Target sequence: MIDETFIDAPPHRLAALFRDPRNVANAWPHVQATVTRDRGVQGAVWSVSGAMTGEFEVWIEPYWDGAIVHHYVRASTAQRPAPLERAHVRRWKRFVTAVKDTLEPPRRSWSFEGGQSERPLIEPE

Starting binder sequence: SDPPKYIVQIATHDVEVEDPDDGRLYVTATVVRSYPAGSEPLSEEELRALMREAFEAALRRRRR

The target is an Austwickia protein of the polyketide cyclase/dehydrase and lipid transport family. The 64-residue binder lays its first strand along a target strand, making backbone hydrogen bonds to target Val69, His71, Val73, Ala75 and Thr77. Side chains alternate between the two faces of this shared sheet. On one face, binder positions 8, 10, 12 and 14 meet a target helix bearing Glu85, His88, Val89 and Trp92. On the other, positions 11, 13 and 15 join the binder's helix in covering target Ile68, His70 and Tyr72.

All structures here are predictions, and the designs are ranked by a computational score, not by experiment. Each trial edits the best binder so far and is compared with it.

## Trial 1: P4T and D14T

Binder Pro4, in a loop, rested on target Ser76 and Thr77. Binder Asp14, in the first strand, paired with target Val69, hydrogen-bonded to Trp92, formed a salt bridge with Lys93 and touched Val96.

The variant ranked worse and could not be placed confidently on the target. Losing the aspartate's charge is a plausible cause, although removing proline may also have loosened the loop.

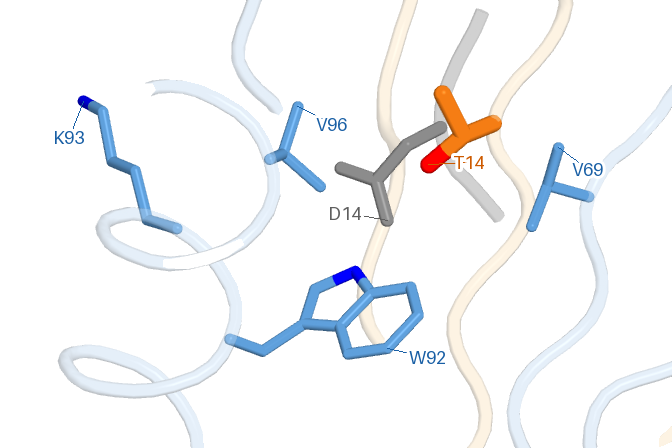
D14T with target Val69, Trp92, Lys93 and Val96; in all close-ups, old side chains are gray, new ones orange and target residues blue. Only one of the repeated predictions is pictured each time, with dashes for its possible hydrogen bonds; a bond that most other predictions lack is treated as absent in the text.

## Trial 2: T30Q, V32H and L59D

In the binder's second strand, Thr30 grazed target Val89 and Lys93, and Val32 lay against target Glu85. Binder Leu59, in the helix, touched target Tyr63.

This design ranked worse, with no reliable docking. Larger polar groups may crowd the target helix, or aspartate may be a poor substitute for leucine against an aromatic ring.

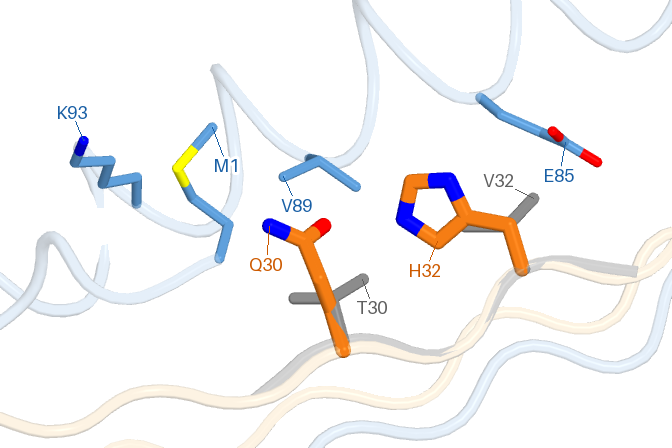
V32H and T30Q with target Met1, Glu85, Val89 and Lys93.

## Trial 3: I10Y, H13Q and D14T

Along the pairing strand, binder Ile10 nestled among target Val73, Glu85 and His88. Binder His13 touched target Ile68 and hydrogen-bonded to His70 and Tyr72, while binder Asp14 held its salt bridge.

The ranking fell sharply, and the complex became uncertain. The edits alter both faces of the strand, so any of them could have contributed.

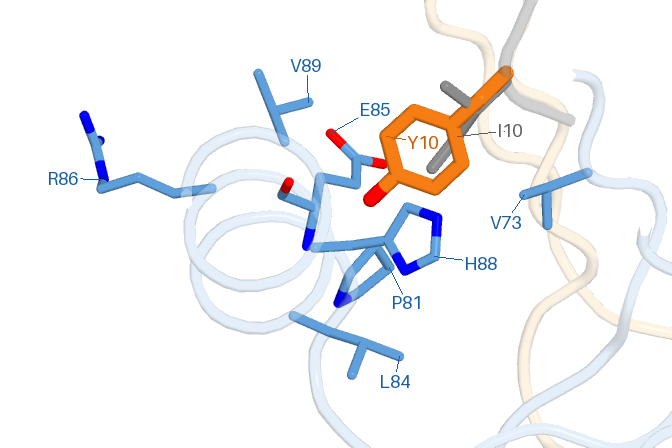
I10Y with target Val73, Pro81, Leu84, Glu85, Arg86, His88 and Val89.

## Trial 4: V8I

Binder Val8 paired with the backbone of target Ala75 and leaned on Glu85.

The rank was about the same. Isoleucine kept both contacts and also reached target Thr77, Pro81 and Leu84. There seems to be room for another methyl group, but little reward for supplying it.

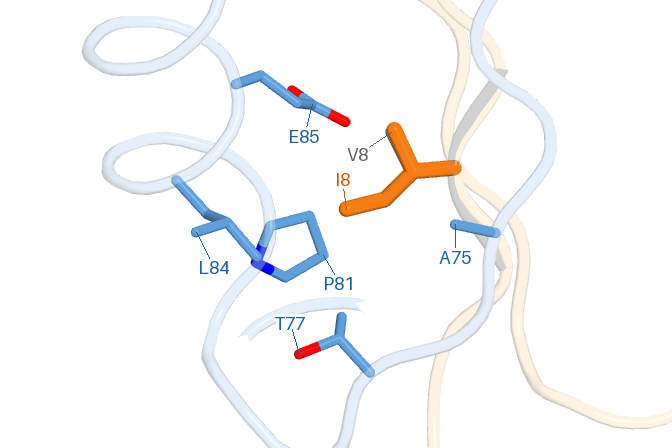
V8I with target Ala75, Thr77, Pro81, Leu84 and Glu85.

## Trial 5: V17R

Binder Val17, late in the first strand, only brushed target Asp65.

The variant ranked far worse and had no dependable placement. The contacts do not explain this, since arginine might have been expected to suit a neighboring acid. Valine may instead help support the binder's own strand.

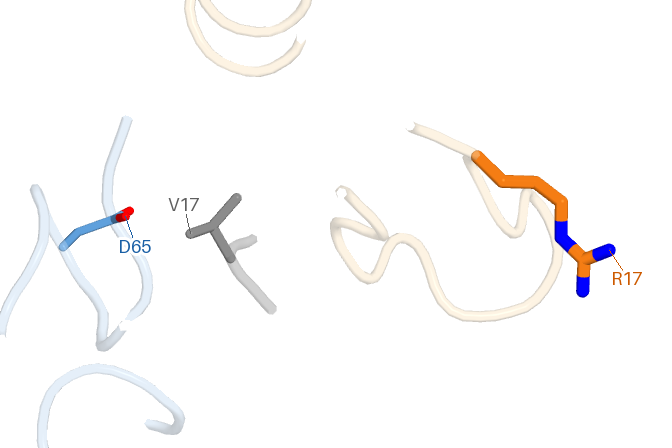
V17R, laid onto the earlier design's pose, with target Asp65.

## Trial 6: I10Y

This edit isolates binder Ile10, which sat between target Val73 and the helix residues Glu85 and His88.

It ranked far worse, and no confident complex emerged. Tyrosine is probably too bulky for this space, a problem that could also account for trial 3.

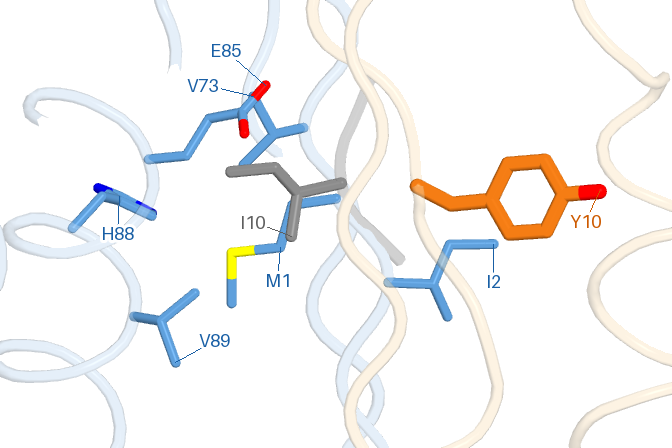
I10Y with target Met1, Ile2, Val73, Glu85, His88 and Val89.

## Trial 7: T12I and H13S

Binder Thr12 paired with target His71 and lay against Trp92. On the opposite face, binder His13 contacted target Ile68, His70 and Tyr72.

The pair ranked far better and became the running best. Ile12 kept threonine's contacts and added target Val89, while Ser13 retained only a hydrogen bond to target His70. Binder Asp14 and Thr28 lost their links to target Lys93, and Asp14 also left target Val96. A fully nonpolar side chain probably suits the valine and tryptophan patch, though the smaller serine may share the credit.

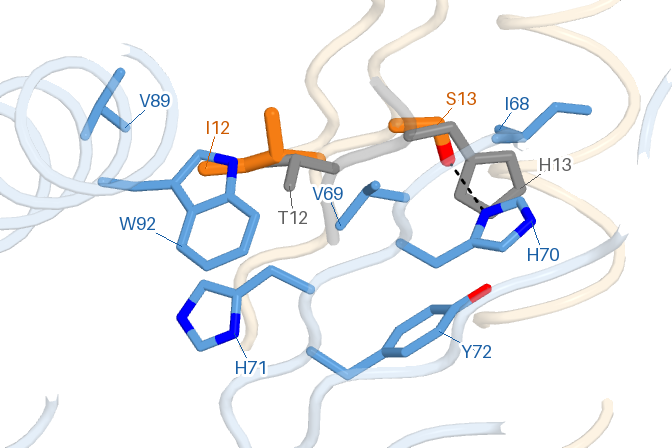
T12I and H13S with target Ile68 through Tyr72, Val89 and Trp92.

## Trial 8: V8Y, E18Y and E44Y

Binder Val8 sat against target Ala75, and binder Glu18 had no consistent partner. In the binder's helix, Glu44 touched target Arg74 near the similarly acidic Glu57.

The result ranked far worse, with its position unresolved. A tyrosine at position 8 may overfill a space that accepts isoleucine, but the other two tyrosines cannot be excluded.

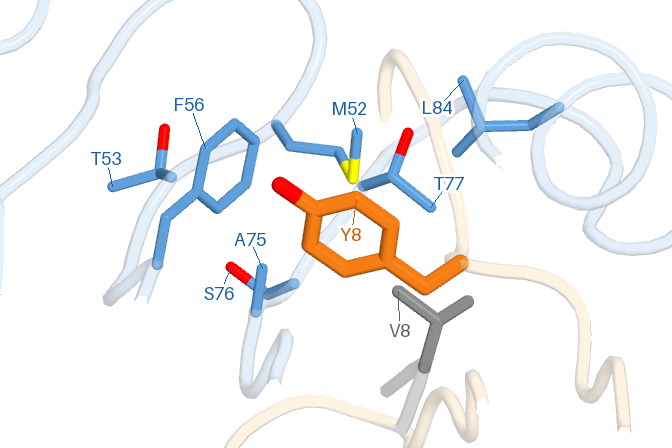
V8Y, laid onto the earlier design's pose, with target Met52, Thr53, Phe56, Ala75, Ser76, Thr77 and Leu84.

## Trial 9: I10V and Y26W

Binder Ile10 contacted target Val73, Glu85 and His88, while Tyr26, on the binder's second strand, skimmed target Val96 and Lys100.

The ranking hardly moved. Val10 stayed on target Val73 but no longer reached the helix. Trp26 spread across target Phe6, Lys93, Val96 and Thr97. Binder Glu16 gained a backbone bond to target Phe6, and target Glu4 formed a salt bridge with binder Arg24 while nearing binder Glu18. Gains and losses may have canceled.

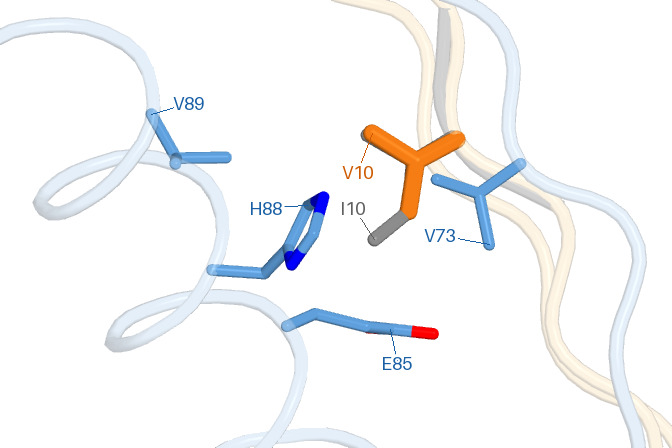
I10V with target Val73, Glu85, His88 and Val89.

## Trial 10: V8E, V32N and R48H

Binder Val8 and Val32 touched target Ala75 and Glu85, respectively. From the binder's helix, Arg48 formed a salt bridge with target Glu57 and lay on Tyr72.

This combination ranked far worse and gave no trustworthy pose. Likely liabilities include placing an acid near target Glu85 and giving up arginine's reach and charge.

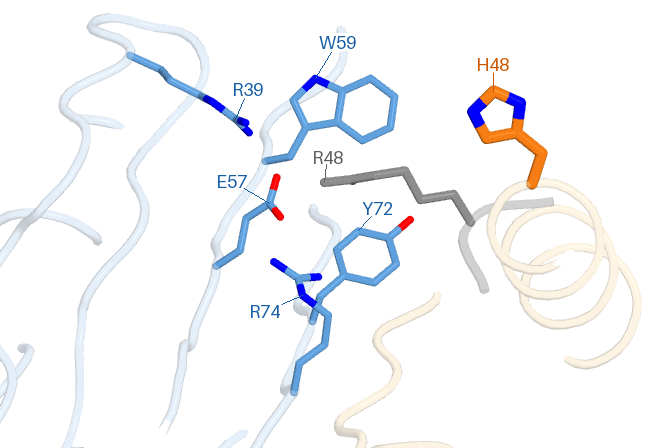
R48H, laid onto the earlier design's pose, with target Arg39, Glu57, Trp59, Tyr72 and Arg74.

## Trial 11: Y6H and I10L

Binder Tyr6, early in the first strand, covered target Gln79 and Pro81. Binder Ile10 occupied its niche beside target Val73.

The design ranked far worse. Both backbone bonds survived, His6 lost target Gln79, and Leu10 kept all of isoleucine's partners. These and small shifts elsewhere explain little of the drop. The smaller ring or leucine's weaker preference for strands could be responsible.

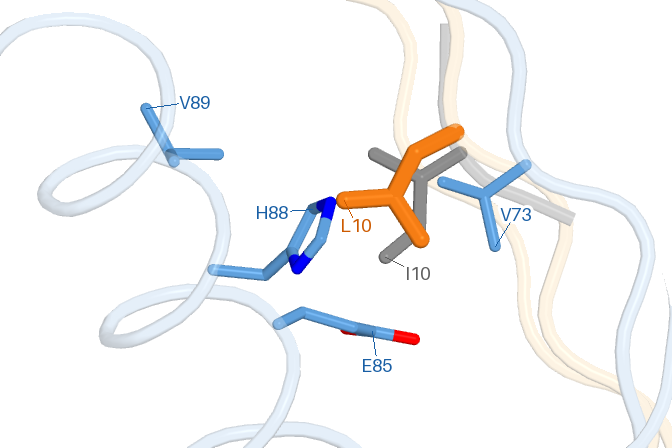
I10L with target Val73, Glu85, His88 and Val89.

## Trial 12: Q9G, V17T and D19E

In the binder's first strand, Gln9 made glancing contact with target Val73 and Arg74, as did Val17 with target Tyr63. Binder Asp19 had no lasting contact.

The variant ranked far worse, and its docking was uncertain. With so little direct contact at stake, a destabilized strand is a reasonable inference, perhaps through the flexibility of glycine.

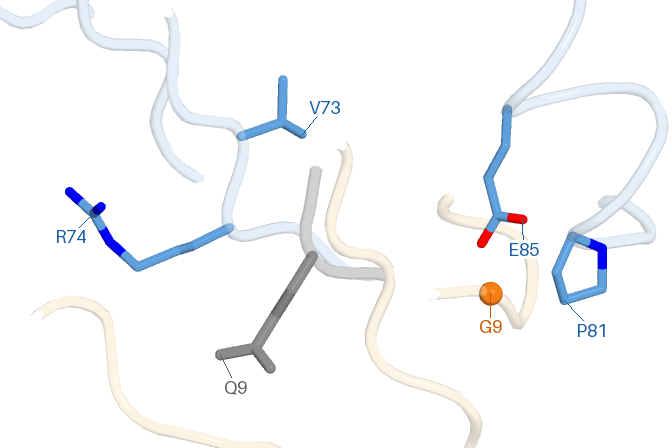
Q9G, laid onto the earlier design's pose, with target Val73, Arg74, Pro81 and Glu85.

## Trial 13: M51E

Met51, in the binder's helix, rested against target Tyr72.

The edit ranked better and was carried forward. Glutamate preserved that packing and added hydrogen bonds to target His70 and Tyr72. Both rings carry polar groups, which a carboxylate probably satisfies better than methionine does. Binder Thr28 and Arg48 also regained hydrogen bonds, while binder Val15 and Leu47 lost some packing.

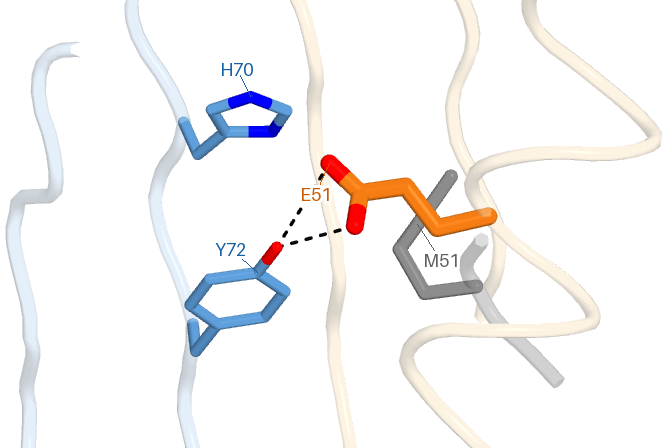
M51E with target His70 and Tyr72.

## Trial 14: V8I

In the updated binder, Val8 touched target Ala75 and Glu85.

The rank was essentially unchanged. Ile8 kept the backbone bond and met target Thr77, Pro81, Leu84 and Glu85, again suggesting that either branched residue fits.

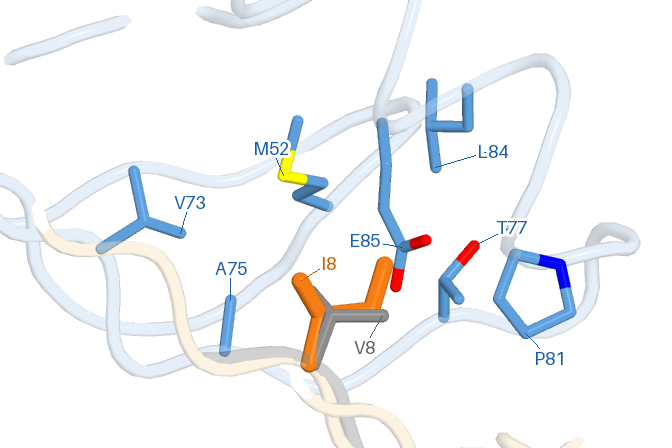
V8I with target Met52, Val73, Ala75, Thr77, Pro81, Leu84 and Glu85.

## Trial 15: P3D

Pro3, in the binder's opening loop, lay just within reach of target Ala78.

The variant ranked about the same. Aspartate made equally slight contact, so this position probably contributes little to the interface.

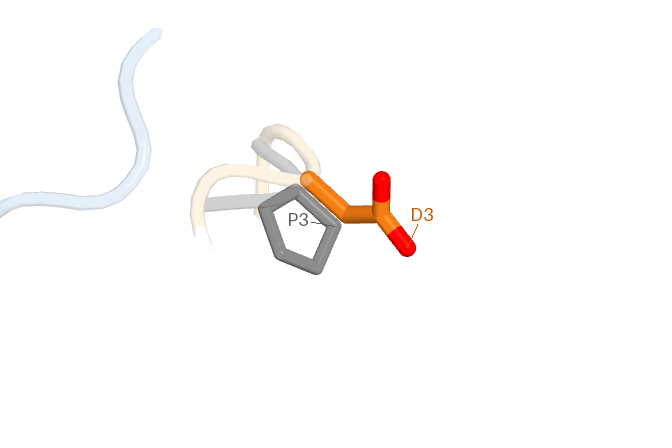
P3D, with no target residue close enough to draw.

## Trial 16: R33N, R48F and E51S

Binder Arg33, in the second strand, grazed target Glu85. Binder Arg48 bridged to target Glu57 and hydrogen-bonded to Tyr72, while binder Glu51 bonded to target His70 and Tyr72.

This set ranked far worse. Asn33 stayed marginal, Phe48 settled against target Trp59 and Tyr72, and Ser51 found no stable partner. Aromatic packing and a new salt bridge from binder Glu44 to target Arg74 apparently could not replace the polar network.

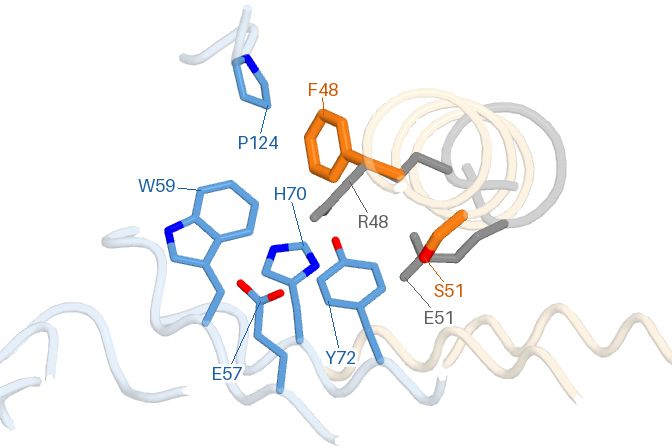
R48F and E51S with target Glu57, Trp59, His70, Tyr72 and Pro124.

## Trial 17: P3V, V8I and V15A

Binder Pro3 brushed target Ala78, Val8 met target Ala75 and Glu85, and Val15 lay on target Ile68.

The combination ranked better. Val3 remained peripheral, and Ala15 still touched target Ile68. Ile8 now contacted target Met52 and Val73 as well as Glu85, and binder Glu16 gained target Ile7. Because V8I alone was neutral, the gain seems to need at least one of the other edits. Alanine may let the strand settle differently, but no variant isolates it.

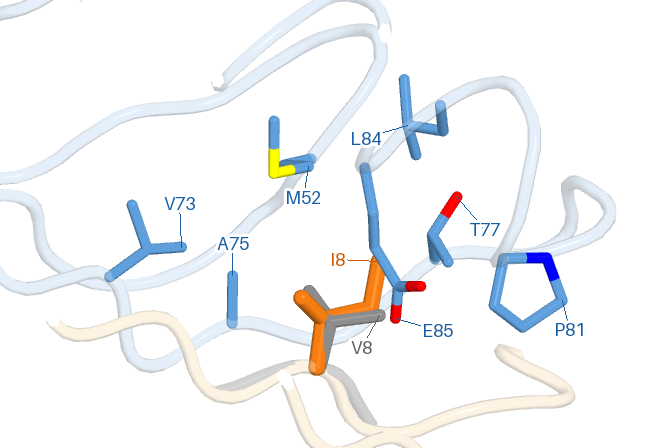
V8I with target Met52, Val73, Ala75, Thr77, Pro81, Leu84 and Glu85.

## What the predictions favor

The best design overall came from trial 17. It carries P3V, V8I, T12I, H13S, V15A and M51E, ranks far above the start and has a confidently predicted interface.

Final binder sequence: SDVPKYIIQIAISDAEVEDPDDGRLYVTATVVRSYPAGSEPLSEEELRALEREAFEAALRRRRR

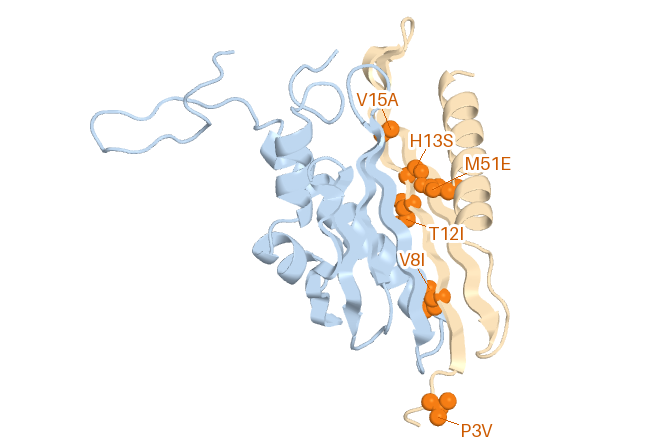
The whole final complex, with the target pale blue, the binder pale orange and side chains that differ from the start as orange spheres.

The predictions favor an intact binder strand paired with target residues 69 to 77. Toward the target helix, they favor branched nonpolar side chains: valine or isoleucine at binder position 8, and isoleucine at 10 and 12, with valine tolerated at 10 alongside Y26W. Binder Tyr6 flanks this row at one end, and at the other, binder Asp14 and Glu16 engage target Trp92 and Lys100, respectively.

On the opposite face, the best design has small residues at 13 and 15 and charged ones on its helix. Binder Glu51 meets target His70 and Tyr72, while binder Arg48 and Arg52 pair with target Glu57 and Glu61.

The clearest things to avoid are tyrosine at 10 and arginine at 17, each of which lowered the rank alone. Combined edits also caution, less decisively, against glycine in the pairing strand, tyrosine or glutamate at 8, and removal of the binder's Arg48 and Glu51.